User: The target is a Phage-Barnase-EndoU-ColicinE5/D-RelE like nuclease 3 domain-containing protein, and the binder is a nanobody, numbered sequentially along its chain.

Target: MARQIAVITKKVITLLSLSCPINTPIYIGPSNEAHMKSSHPRDFANYYPHIGLILSQPDYVGVNHKDASIEYVREFKANNDYVKVAVRIAANNYFVRSLYVLNPNRVANFINKGTLKKFDE

Starting binder: QVQLQESGGGSVQAGGSLKLSCAASGRTSSIYLMGWFRQAPGQDREFVATISRSGITDYADSVKGRFTISRDNAKNTGYLQMNSLKPEDTAVYYCAAVRRGGIFIVSEVDYWGQGTQVTVSS

How does this design sit?

Model: Every structure and binding outcome here is computed, not measured. The binder covers a helical stretch of the target and nearby strands. In CDR1, Y32 and L33 rest on target P49. In CDR2, I56 meets target N46, Y47 and H50, while D58 and framework D61 form salt bridges with target R74. Framework F47 lies against target L53. CDR3 sets I103 against target Y48 and I51, hydrogen-bonds F104 to target P49 backbone to backbone, and reaches target I5 and R3 through I105 and E108.

User: How does G101Y, in CDR3, rank against the incumbent, the best design so far?

Model: Far below it in predicted binding. Glycine only grazes target Y48, whereas tyrosine lies against target K37 and F44. Elsewhere, binder I56 loses target H50, and binder D61 loses its packing on target Q57 and nears the like-charged target D120. The ring may disturb the wider fit.

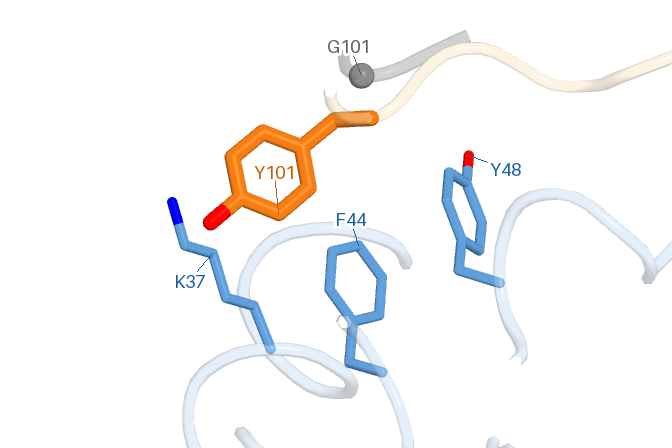
G101Y with target K37, F44 and Y48, showing the old residue in gray, the new in orange and the target's in blue. Throughout, dashed lines are the polar contacts of just the one model drawn; the description keeps to bonds found in a majority of the models.

User: What happens to affinity with G101T?

Model: Predicted affinity falls sharply. Threonine still just brushes target Y48. Binder R100 gains a hydrogen bond to the target's A45 backbone and binder I105 meets target G52, but the same I56 and D61 packing disappears. Perhaps the loop needs glycine's flexibility.

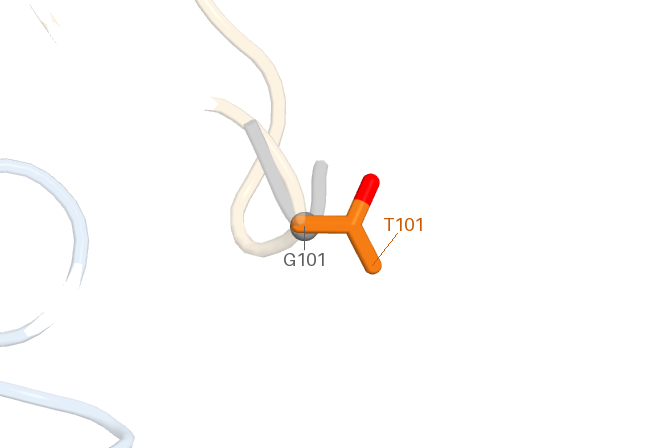
G101T, with no target residue close enough to draw.

User: Is binding enhanced by G102L with I105K, both in CDR3?

Model: No, it is predicted to be greatly diminished, and no reliable pose emerges. G102 originally skims target P49, and I105 rests on target I5. Added bulk or a charge beside a hydrophobic residue could be responsible; this candidate cannot separate them.

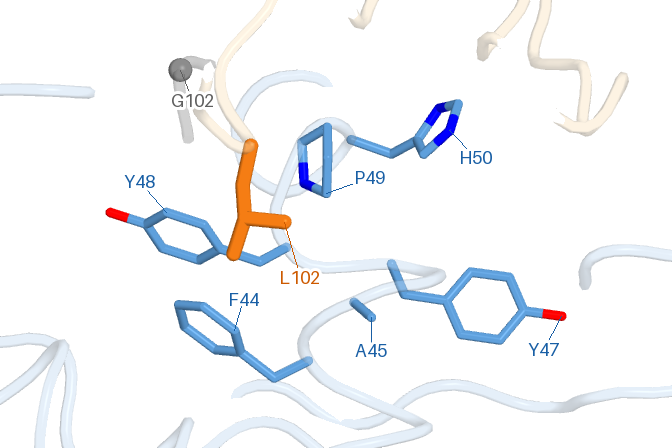
G102L laid onto the earlier pose, with target F44, A45 and Y47 through H50.

User: Is the binder improved by E108Q?

Model: It appears not; predicted binding worsens greatly, and the placement becomes uncertain. Glutamate lies along target R3 and forms a salt bridge with it. Glutamine has similar length but no charge, suggesting that the charge matters.

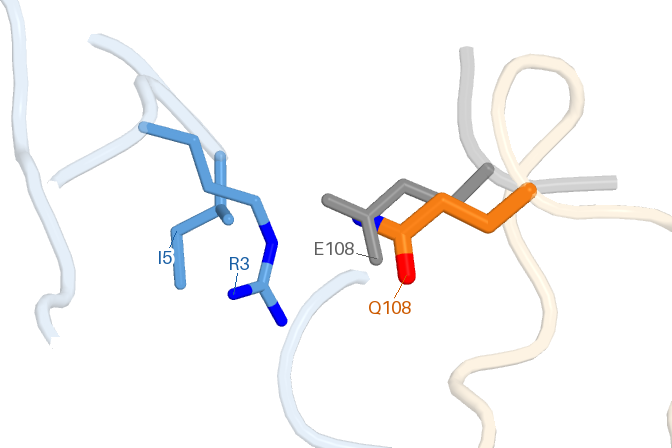
E108Q with target R3 and I5.

User: Is D58N beneficial, detrimental or neutral?

Model: Strongly detrimental in the prediction, with no dependable pose. Aspartate sits against target H50, L53 and F76 and pairs with R74. Asparagine keeps the shape but cannot form that salt bridge, which probably explains the loss.

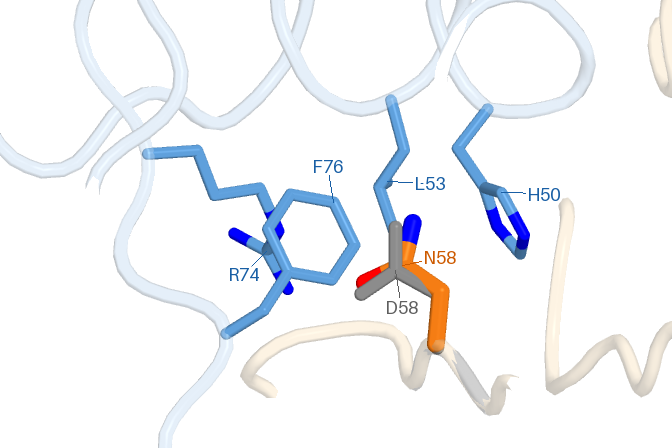
D58N laid onto the earlier pose, with target H50, L53, R74 and F76.

User: Where does I105D rank?

Model: Far below the incumbent in predicted binding, without a trustworthy placement. Isoleucine makes a hydrophobic contact with target I5, where a carboxylate would presumably pay to shed water and gain little in return.

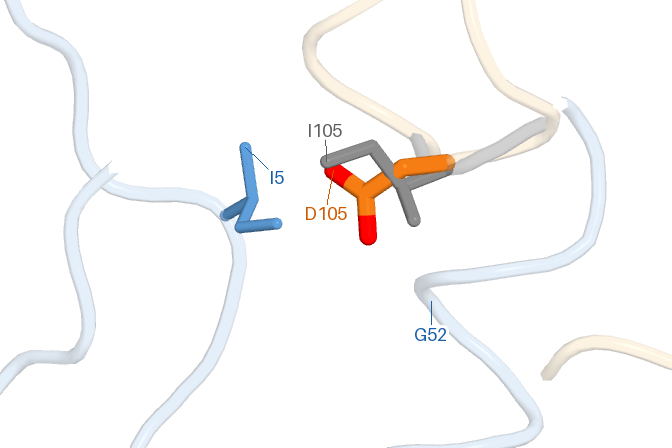
I105D laid onto the earlier pose, with target I5 and G52.

User: What does L33E do to affinity?

Model: Predicted affinity drops steeply, and the pose is unresolved. Leucine rests on the nonpolar ring of target P49, which seems a poor partner for charged glutamate.

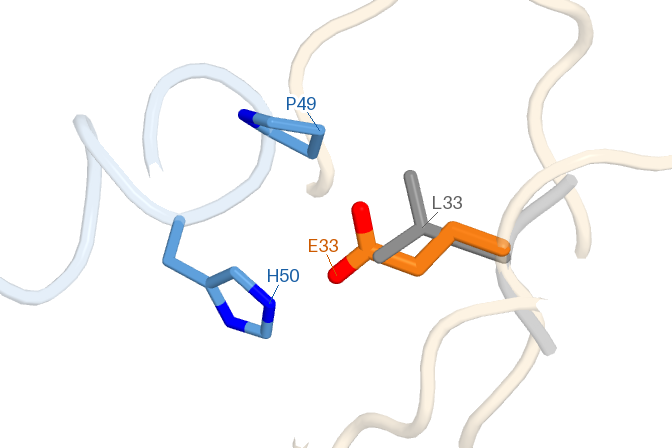
L33E laid onto the earlier pose, with target P49 and H50.

User: Does G101N enhance binding?

Model: No, predicted binding is diminished, though less than with tyrosine or threonine. Asparagine keeps glycine's faint contact with target Y48 and brushes K37 and F44. Binder I56 again loses target H50, so each of these side chains seems to unsettle CDR2 from a distance.

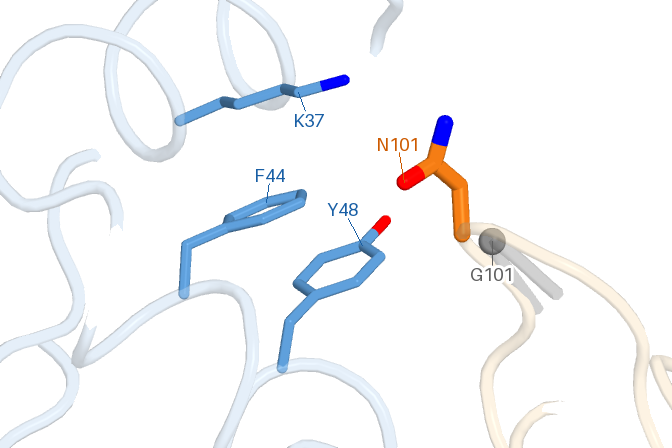
G101N with target K37, F44 and Y48.

User: Does Y59N, in CDR2, improve the binder?

Model: It appears so; predicted binding strengthens, and this candidate becomes the incumbent. Both residues hydrogen-bond to target R74 through their backbone, so the contacts do not explain the gain.

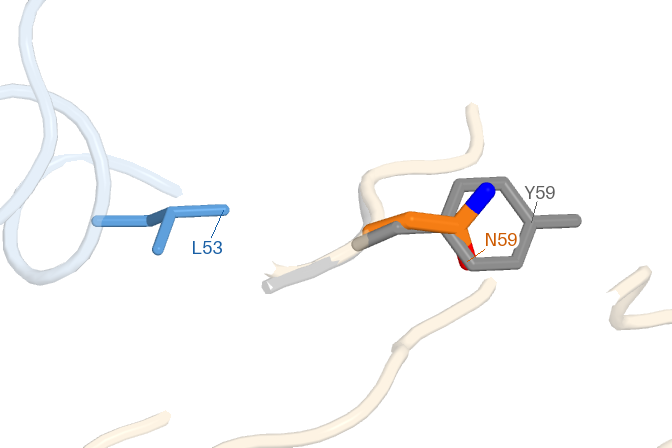
Y59N with target L53.

User: Which label fits L33I with E108D?

Model: Detrimental, by a large predicted margin. I33 keeps leucine's contact with target P49. The shorter D108 retains the salt bridge with target R3 but no longer lies along it. Either substitution could be at fault.

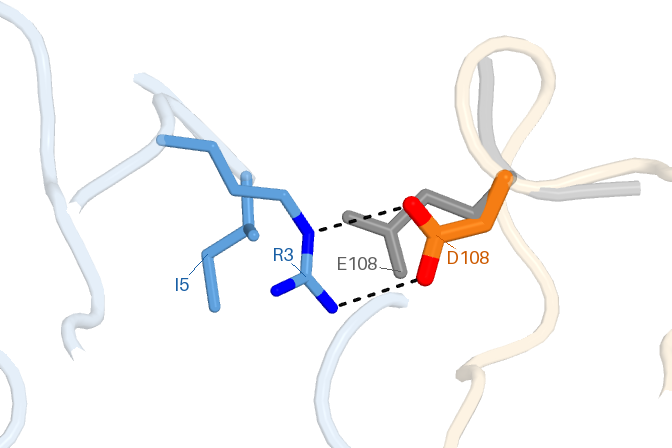
E108D with target R3 and I5.

User: How does L33I alone rank?

Model: Far below the incumbent in predicted binding, so it could account for the previous loss by itself. Isoleucine touches target P49 just as leucine does. Its branch nearer the backbone may fit these surroundings poorly, but the contacts show no cause.

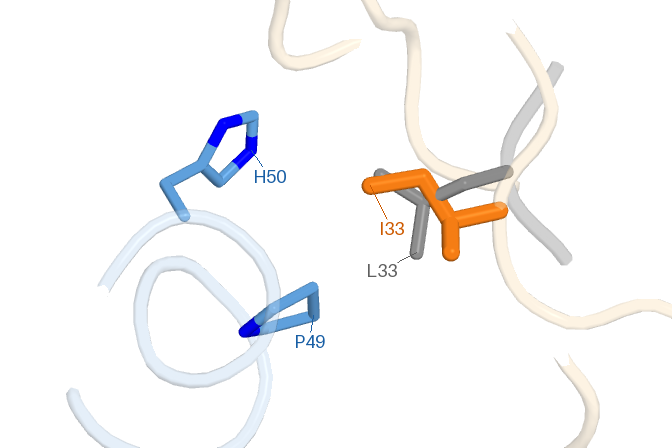
L33I with target P49 and H50.

User: What happens to affinity when L33I is joined by I103V?

Model: Predicted affinity falls far below the incumbent's. I33 stays on target P49, while valine keeps I103's contacts with target Y48 and I51 and adds P49. That brings no rescue, and valine's own effect remains unclear.

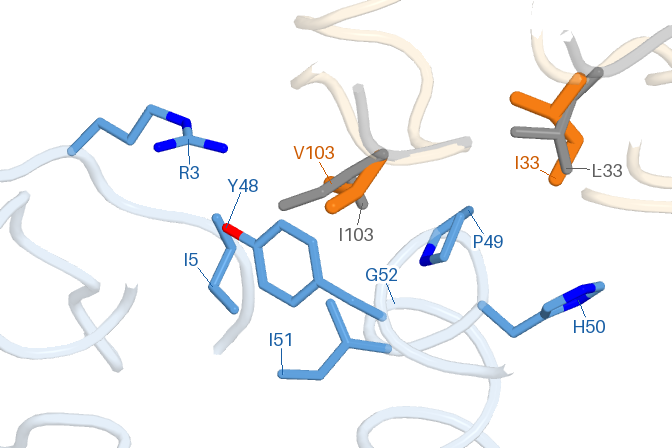
I103V and L33I with target R3, I5 and Y48 through G52.

User: Is binding enhanced by I103V with E108D?

Model: No, it is predicted to be much diminished. Valine again adds target P49, and aspartate keeps the salt bridge with target R3 while losing the packing. With L33 intact, shortening one or both of these CDR3 side chains appears costly.

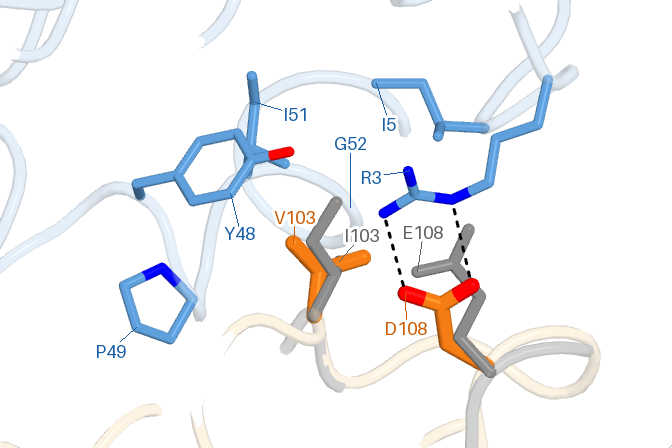
I103V and E108D with target R3, I5, Y48, P49, I51 and G52.

User: Is the binder improved by L33T with T50P, the latter in CDR2?

Model: It appears not; predicted binding is far worse, and the binder adopts a different pose. Position 33 leaves target P49 and only grazes target N105. Position 50 trades a faint contact with target H50 for packing on that same N105. Lost hydrophobic bulk or proline's backbone constraint might drive the move.

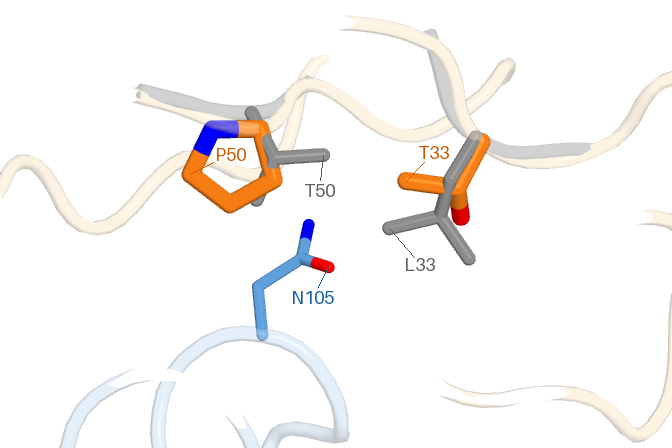
L33T and T50P with target N105, the old binder laid onto the new pose.

User: How would you label T57Y, also in CDR2?

Model: Beneficial in the prediction, so it joins Y59N in the incumbent. Threonine hardly reaches target H50 and F76, whereas tyrosine settles against target A78. The longer aromatic side chain plausibly covers nonpolar surface that threonine cannot.

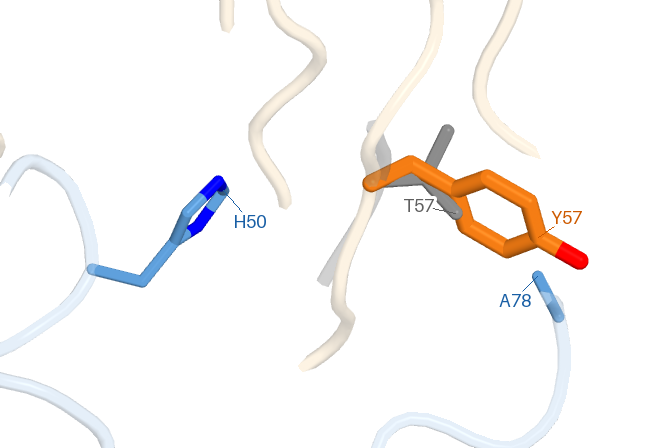
T57Y with target H50 and A78.

User: Where does D58W rank?

Model: Far below the incumbent in predicted binding, with no credible pose. Aspartate here lies against target L53 and F76 and pairs with R74. Tryptophan may crowd the site, but like asparagine it also removes the charge, the likelier shared cause.

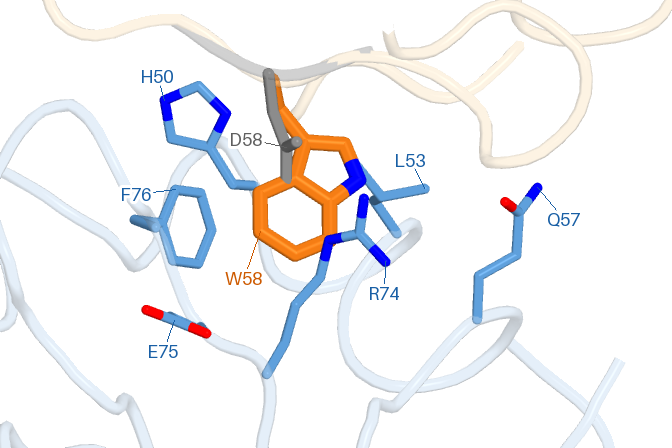
D58W laid onto the earlier pose, with target H50, L53, Q57, R74, E75 and F76.

User: What happens to affinity with L33I and T50I together?

Model: Predicted affinity rises, and both substitutions enter the incumbent. I33 keeps the contact with target P49. Where threonine only skims target H50, I50 presses against both P49 and H50. The two isoleucines may fit around the proline together, which could explain why L33I fares differently here. However, T50I is not tested alone, and Y57 is now present too, so the credit cannot be assigned.

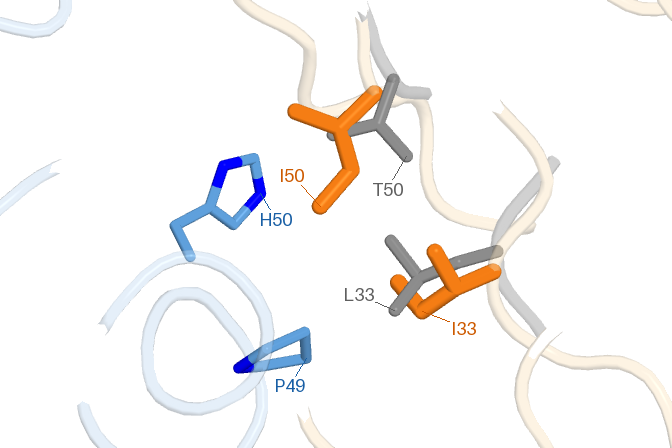
L33I and T50I with target P49 and H50.

User: Is binding enhanced by N59G?

Model: No, predicted binding is essentially unaltered, and the incumbent keeps N59. Glycine preserves the backbone hydrogen bond to target R74. This suggests that the earlier gain comes from removing tyrosine rather than from adding asparagine's amide.

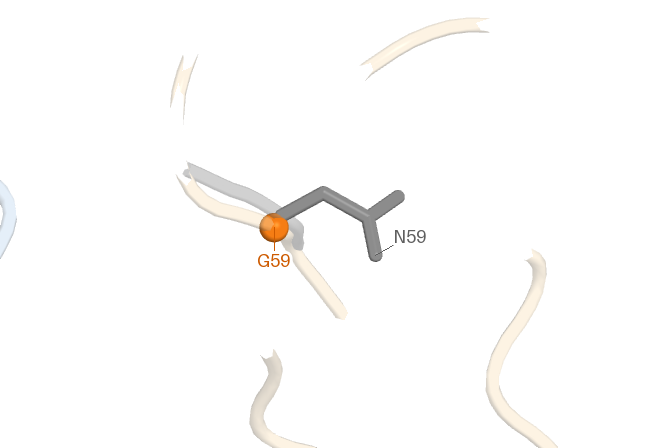
N59G, with no target residue close enough to draw.

User: Which design is best overall, and what does this target want?

Model: The best carries L33I, T50I, T57Y and Y59N. It is predicted to bind far better than the start, with a confidently modelled interface.

Final binder: QVQLQESGGGSVQAGGSLKLSCAASGRTSSIYIMGWFRQAPGQDREFVAIISRSGIYDNADSVKGRFTISRDNAKNTGYLQMNSLKPEDTAVYYCAAVRRGGIFIVSEVDYWGQGTQVTVSS

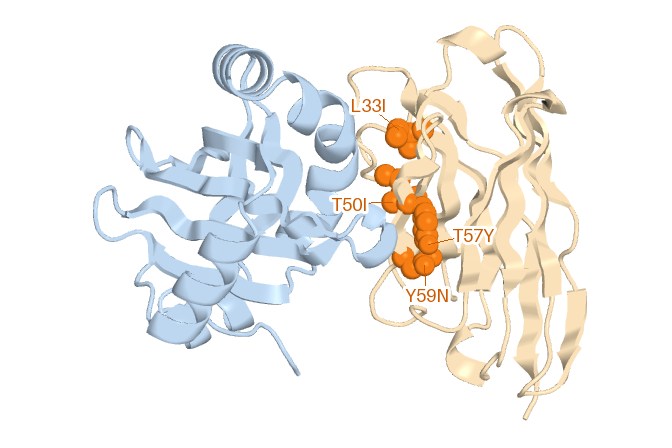
The final complex, with the target pale blue, the binder pale orange and the side chains that differ from the start as orange spheres.

The predictions favor hydrophobic cover over the target's helical patch around P49 and H50. Binder Y32, I33, I50, I56 and I103 supply it, with I33 favored only in the design that also has I50 and Y57. They also favor a hydrophobic residue at binder 105 against target I5, and tyrosine at binder 57 reaching target A78.

The target's arginines call for acidic partners: binder D58 for R74, and binder E108 for R3, where glutamate is the safer length. Binder 59 bonds through its backbone and does well with a small residue.

The predictions argue against neutralizing those acids, putting charge at binder 33 or 105, and replacing binder G101. Combinations that disturb G102, shorten I103 or put proline at binder 50 also fare poorly, although their individual effects remain unresolved.